# Side-chain requirements for a minibinder against Protein yippee-like

The binder covers a surface of Protein yippee-like made mostly of β-strands and their connecting loops, where aromatic and aliphatic side chains lie among polar and basic ones. The binder itself is a helical protein of 81 residues.

Target sequence: MVRISKPKTFQAYLDDCHRRYSCAHCRAHLANHDDLISKSFQGSQGRAYLFNSVVNVGCGPAEERVLLTGLHAVADIHCENCKTTLGWKYEQAFESSQKYKEKYIIELNHMIKDNGWD

Starting binder: QNFERLKTEEGKRMARWIKEFNENLEEILKEEDGEIVARGLLFNAEGMYMKLPPSDQEIVREIYIKVVRRIMEKIKELEAQ

Here is the predicted structure of the unmutated complex.
């Protein structure tokens, strides 16, 4: 007799989150609204949100670019579960204290609001 | 500048973003982690601008440069604190 159990579908769960963002394609949990820093970013297809922390997000290779504003390091990010592109990760150019840790920008078109919004 | 002459959806999106940002800059950059937000927005703005065709770049260039300068000035203020 084969026992069937529910396997995990993705690495991390935001089960006790009152306002959660999830991947629009595969429903993997991505971010708690309480970690939202800014709504003022713009992606290729629309508005994007800056988060202090995310889960189930993988990143591609970081690229350094010299812009009018100095040196920047940025990597594309994707959903770790389904590999769909989500946005980018902005790395602080200067090494400093922990308050300048990496920040994640996710485009709204790649997210849904699926828990605690009502 | 006359944003009504913009030809591309990317140019129209850039113009809307620049206008919203220019009107709300002080509130946007007063948020927690204001320096990090400001630096991220400079990267975002330059990336959007550089992808525009030359005709749309010309239409938004002066306001784009003004916005970049305002953000850089705010970063310096935040660094001095």
């Amino acid at each position: 007799m084969v026992r069937i159990s529910k396997p995990k579908t993705f690495q991390a769960y935001l089960d006790d989150c009152h306002r959660r963002y999830s991947c629009a394609h595969c429903r993997a949990h991505l971010a708690n609204h309480d970690d939202l820093i800014s709504k003022s970013f713009q992606g290729s297809q629309g508005r994007a949100y800056l988060f202090n922390s995310v889960v189930n997000v993988g990143c591609g290779p970081a690229e350094e670019r010299v812009l009018l504003t100095g040196l920047h390091a940025v990597a594309d990010i994707h959903c770790e579960n389904c590999k769909t592109t989500l946005g980018w990760k902005y790395e602080q150019a200067f090494e400093s204290s922990q308050k300048y840790k990496e920040k994640y920008i996710i485009e709204l078109n790649h997210m849904i609001k699926d828990n605690g919004w009502d | 500048q006359n944003f009504e002459r913009l030809k591309t959806e990317e140019g129209k999106r850039m113009a809307r973003w620049i206008k919203e940002f220019n009107e709300n800059l002080e509130e946007i950059l007063k948020e927690e982690d204001g320096e990090i937000v400001a630096r991220g927005l400079l990267f975002n703005a330059e990336g959007m601008y550089m992808k525009l065709p030359p005709s749309d770049q010309e239409i938004v260039r002066e306001i784009y440069i003004k916005v970049v300068r305002r953000i850089m000035e705010k970063i310096k203020e935040l660094e001095a604190q």

All structures here are predictions, and every binding outcome is computed from them rather than measured. Residues belong to the binder unless assigned to the target.

## Helix 2 and the preceding loop

Round 1 makes F43D in helix 2, where the phenylalanine lies against target L67, H72, V74 and Y90. The binder with F43D is predicted to roughly match the starting design, which is retained. Of those partners, aspartate keeps only target Y90, suggesting that the ring's wider contacts add little in this setting.

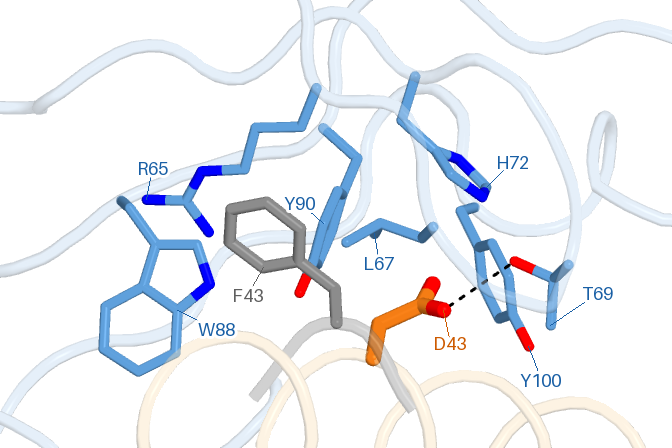
F43D, with the old side chain in gray, the new one in orange, and target residues including R65, L67, H72 and Y90 in blue. Each close-up shows one of several predicted models, with close polar atoms joined by dashes; the text counts only contacts that most of the models share.

Round 2 makes E35L/G40L in helix 2. E35 has no persistent partner, and G40 only grazes target F41 and Y90. Once the pair is made, the binder is expected to grip more tightly, and both substitutions are kept. L40 nestles among target F41, L50, Y90, Y100 and K103, while L35 still lacks a steady contact. Filling this largely hydrophobic pocket probably helps, although neither substitution is tested alone.

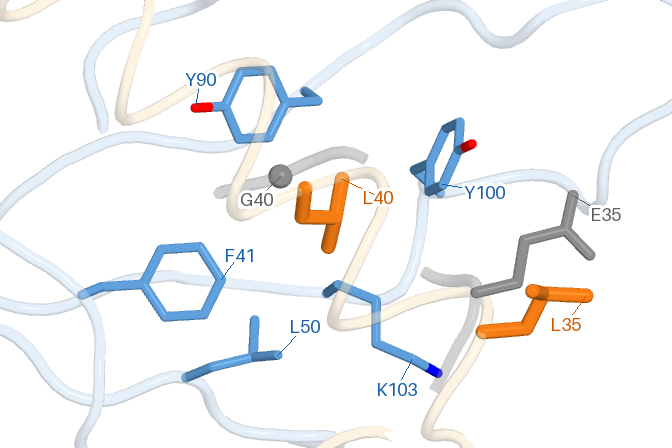
E35L/G40L with target F41, L50, Y90, Y100 and K103.

Round 3 makes E31L at a loop position that brushes target I37. In the model, E31L helps binding and is carried forward. Leucine's contact is just as marginal, so the contacts do not explain the gain.

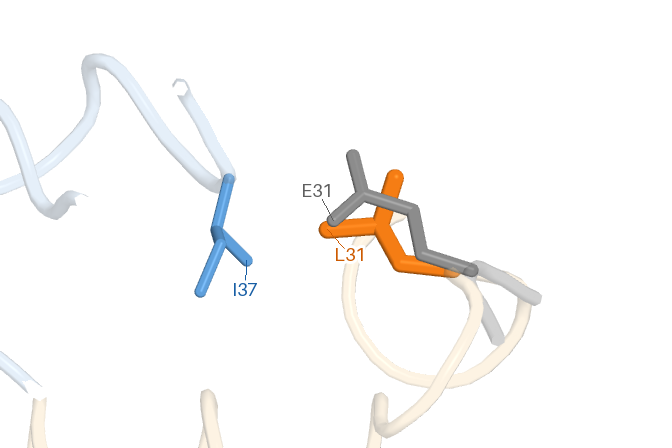
E31L beside target I37.

## Around target residues 40 to 45

Round 4 combines L41A/M72Q. L41 in helix 2 rests against target S40 and F41, while M72 in helix 3 skims target T69. Predicted binding gets worse, and the pair is dropped. A41 retains only target F41, and Q72 has no stable partner. Reduced nonpolar coverage is a plausible cause, at either position or both.

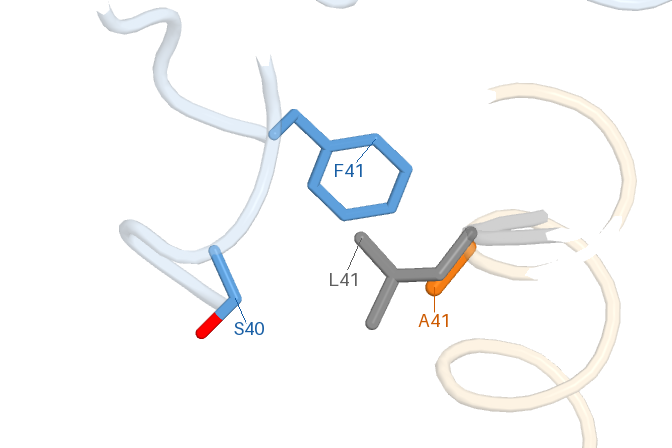
L41A with target S40 and F41.

Round 5 makes R13E in helix 1, where arginine hydrogen-bonds to the backbone of target S44 and contacts target Q45. According to the structural model, R13E decreases binding, so arginine stays. Glutamate bonds to target Q42 instead, apparently a poor exchange for the backbone bond made by the longer, hydrogen-donating side chain.

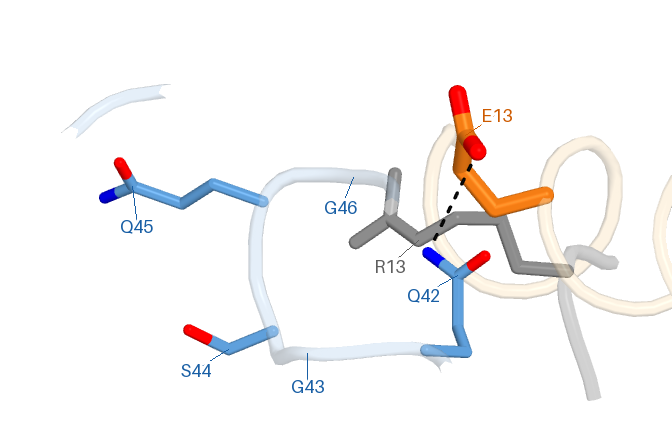
R13E with the target segment from Q42 to G46.

## The central helix against the target's strands

Round 6 makes F43D/E46M in helix 2. Here F43 touches target T69, H72, Y90 and Y100, and E46 touches target L67. This binder is predicted to underperform the best design so far and is set aside. D43 hydrogen-bonds to the target's L68–T69 loop, and M46 meets target L68. Although contacts form elsewhere, L40 loses target Y100 and N44 loses its backbone hydrogen bond to target Y90. The pair may shift the helix unfavorably toward that loop.

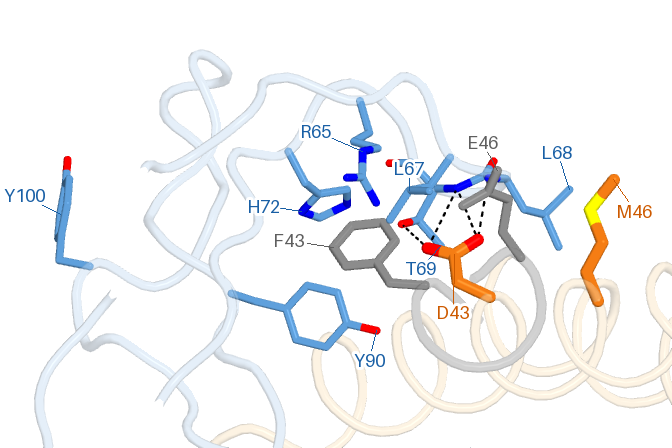
F43D/E46M with target residues including L67, L68, T69 and Y90.

Round 7 makes R39L/L40W in the same helix. R39 scarcely reaches target Y100, whereas L40 occupies the pocket around target F41 and Y90. With these substitutions, the binder is expected to grip far more loosely, and neither is kept. L39 meets target F94, and W40 keeps most pocket contacts and gains a backbone bond to target Y90. However, N44 loses its own bond to that tyrosine, and R13 its bond to target S44. The bulky indole may displace the binder, though R39L could contribute.

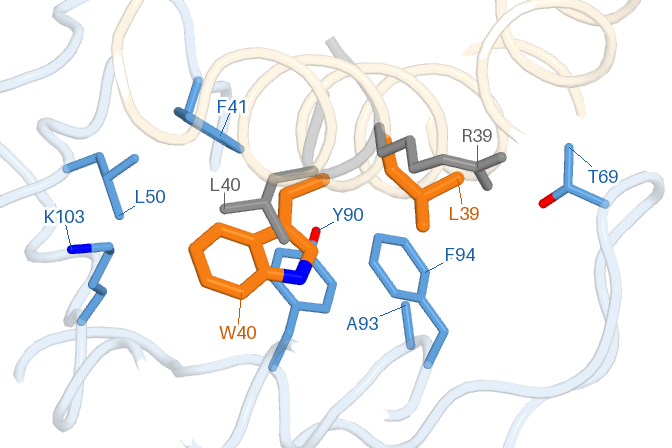
R39L/L40W with target residues including F41, L50, Y90 and F94.

Round 8 makes N44V/E46W, further along helix 2. N44 contacts target F41 and hydrogen-bonds to target Y90 and the backbone of target Q42, while E46 lies against target L67. The pair is computed to hinder binding severely and is discarded. The variant cannot be placed reliably on the target. Valine's inability to form side-chain hydrogen bonds may be responsible, as may tryptophan's bulk.

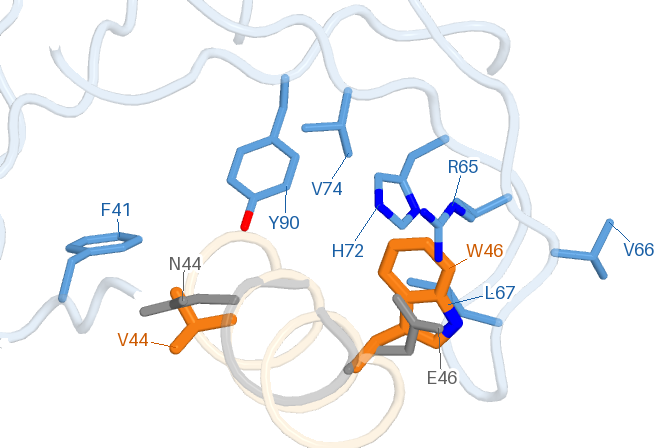
N44V/E46W laid onto the earlier design's pose, with target residues including F41, L67 and Y90.

Round 9 makes E4S/V37I. E4, in a loop near the N-terminus, has no lasting contact, and V37 in helix 2 touches target L50. Predicted binding stays about where it was, and the pair is not adopted. S4 remains unengaged, while the new isoleucine lightly brushes target I37, S38, F41 and L50. Its extra carbon seems to be tolerated without adding useful packing.

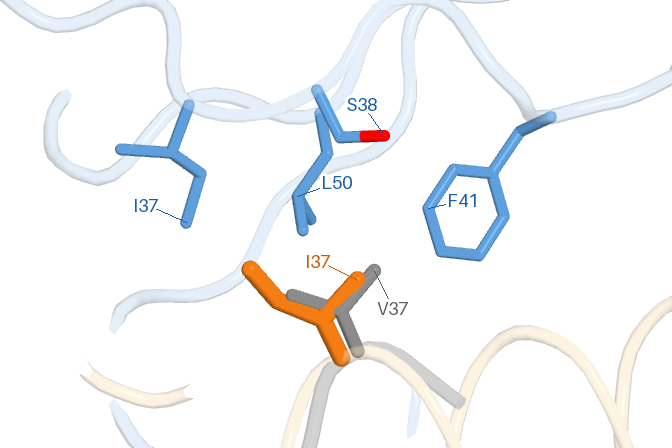
V37I with target I37, S38, F41 and L50.

Round 10 makes F21I/F43D. F21 in helix 1 has no regular partner, while F43 contacts target T69, H72, Y90 and Y100. According to the model, the pair increases binding, and both are carried forward. D43 forms a salt bridge with target R65, hydrogen-bonds to target Y90 and touches target L67, while I21 just reaches target S40. W17, I28 and V37 gain contacts with target F41, S40 and S38, respectively, although L41 loses target S40 and N44 its bond to target Y90.

The salt bridge is chemically attractive, but F43D is predicted to be neutral alone in the starting design and unfavorable alongside E46M. Its value therefore seems to depend on context, and F21I may contribute by letting the helices settle differently.

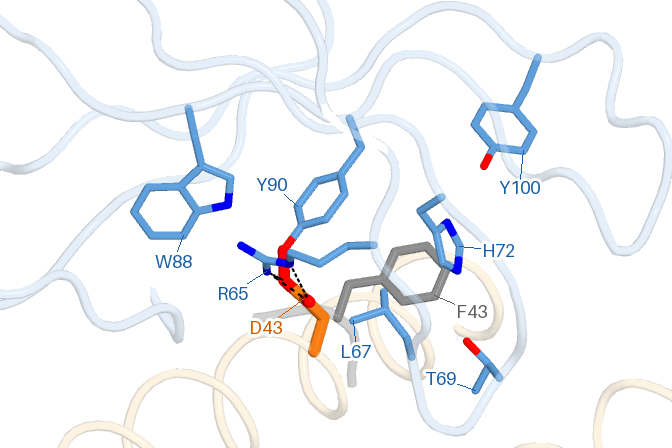
F43D with target residues including R65, L67 and Y90.

## The target's F41 pocket and its surroundings

Round 11 makes L40Y, replacing a leucine that now sits among target F41, L50, Y90 and K103. The binder with L40Y is predicted to fall far short of the best design so far, so leucine stays. No dependable bound arrangement emerges. This single substitution suggests that the pocket cannot readily accommodate a large, rigid ring with a polar tip.

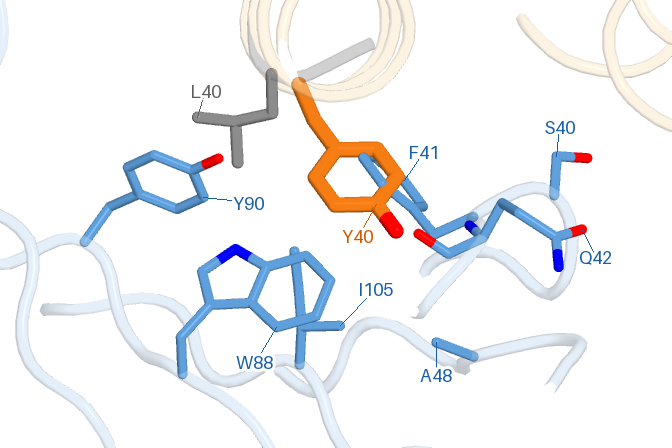
L40Y laid onto the earlier design's pose, with target residues including F41, W88 and Y90.

Round 12 makes V37E/R39L. V37 rests on target S38 and F41, and R39 on target T69. Once both are changed, the modelled grip is much looser, and the pair is rejected. Both positions keep their partners, and E37 even adds a hydrogen bond to target S38, so lost contacts do not explain the result. Partly burying a charge beside target F41 may be costly, but R39L, shared with round 7, is also suspect.

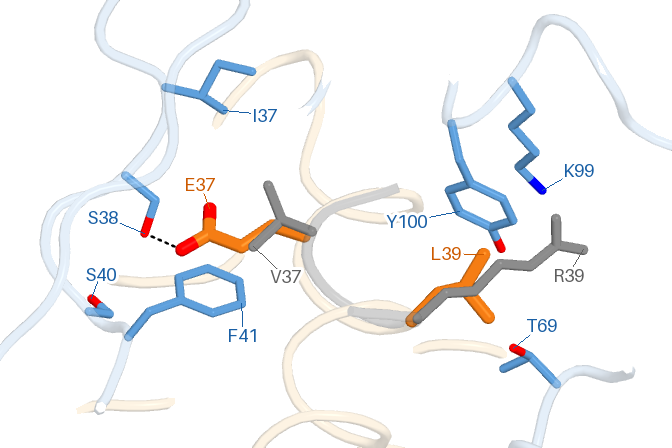
V37E/R39L with target residues including S38, F41 and T69.

Round 13 makes E20Q/L40F. E20 in helix 1 forms a salt bridge with target R47, and L40 fills the pocket. The pair is predicted to hinder binding greatly and is not kept. The model finds no convincing placement. Glutamine removes the charge needed for the bridge, while phenylalanine may crowd the pocket even without tyrosine's hydroxyl.

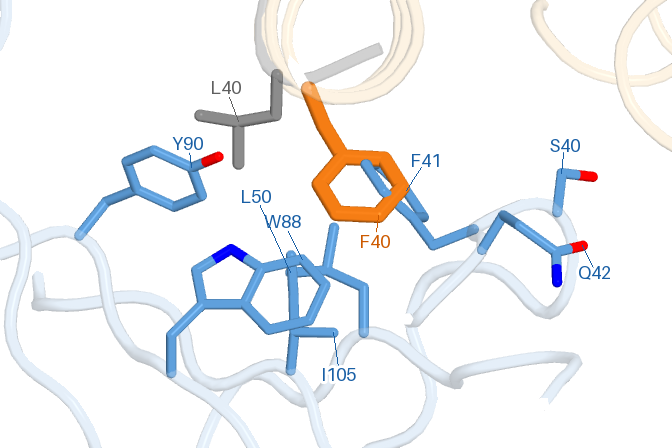
L40F laid onto the earlier design's pose, with target residues including F41, L50 and Y90.

Round 14 makes L40Y/L42G, changing the pocket leucine and a helix 2 neighbor that touches target L68. Computed binding gets much worse, and the pair is dropped. The bound geometry is again uncertain. L40Y alone could account for this, so any cost of glycine, which tends to destabilize helices, is hidden.

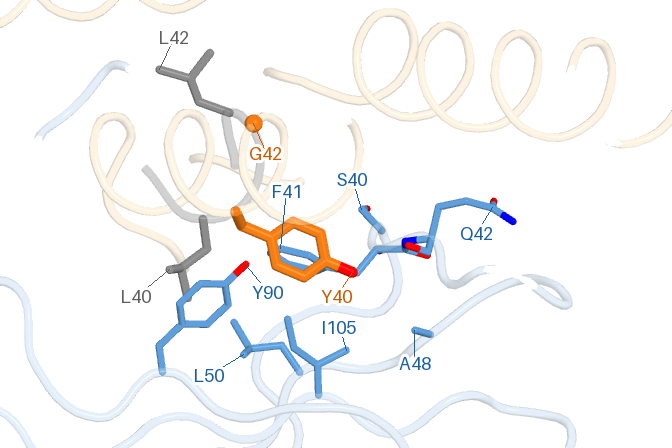
L40Y/L42G laid onto the earlier design's pose, with target residues including F41, L50 and Y90.

Round 15 makes V37I/N44Y. V37 contacts target S38 and F41, while N44 touches target F41 and bonds to the backbone of target Q42. In the structural model, the pair sharply decreases binding and is discarded. No trustworthy complex results. Since V37I is tolerated in round 9, the likelier cause is exchanging a compact, hydrogen-bonding amide for a large ring.

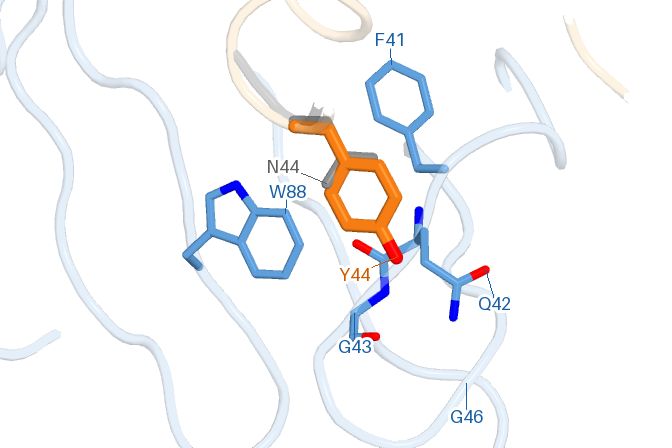
N44Y laid onto the earlier design's pose, with target residues including F41, Q42 and W88.

Round 16 makes E20D, shortening the side chain paired with target R47. The binder with E20D is predicted to be about level with the best design so far, and glutamate is retained. Aspartate preserves the salt bridge, suggesting that either length serves.

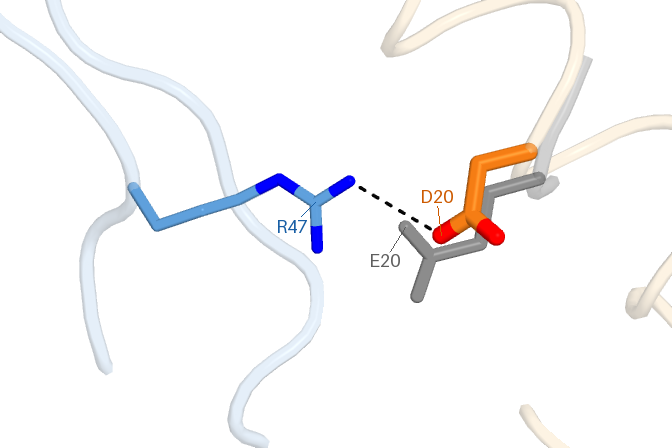
E20D with target R47.

## The interface as a whole

The best design overall is that of round 10, carrying F21I/E31L/E35L/G40L/F43D. It is predicted to bind far better than the starting design, and its interface is modelled with confidence.

Final binder: QNFERLKTEEGKRMARWIKEINENLEEILKLEDGLIVARLLLDNAEGMYMKLPPSDQEIVREIYIKVVRRIMEKIKELEAQ

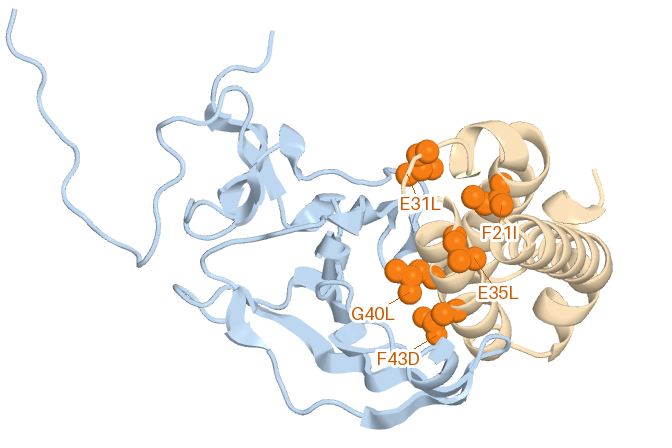
The final complex, with the target in pale blue, the binder in pale orange, and side chains that differ from the start as orange spheres.

The predictions favor an interface built around helix 2, with leucine at position 40 filling the pocket formed by target F41, L50, Y90 and K103. Nonpolar V37 and L41 flank it, and asparagine at 44 bonds to the backbone of target Q42. Around this core, they favor arginine at 13 for the backbone of target S44, an acid of either length at 20 for target R47 and, together with I21, aspartate at 43 for target R65 and Y90. Leucine at 31 is also favored, for reasons the contacts leave unclear.

The predictions argue against aromatic residues at 40 and charge reversal at 13. Less directly, because the evidence comes from paired substitutions, they also disfavor glutamate at 37, leucine at 39, alanine at 41, valine or tyrosine at 44, and large nonpolar residues at 46.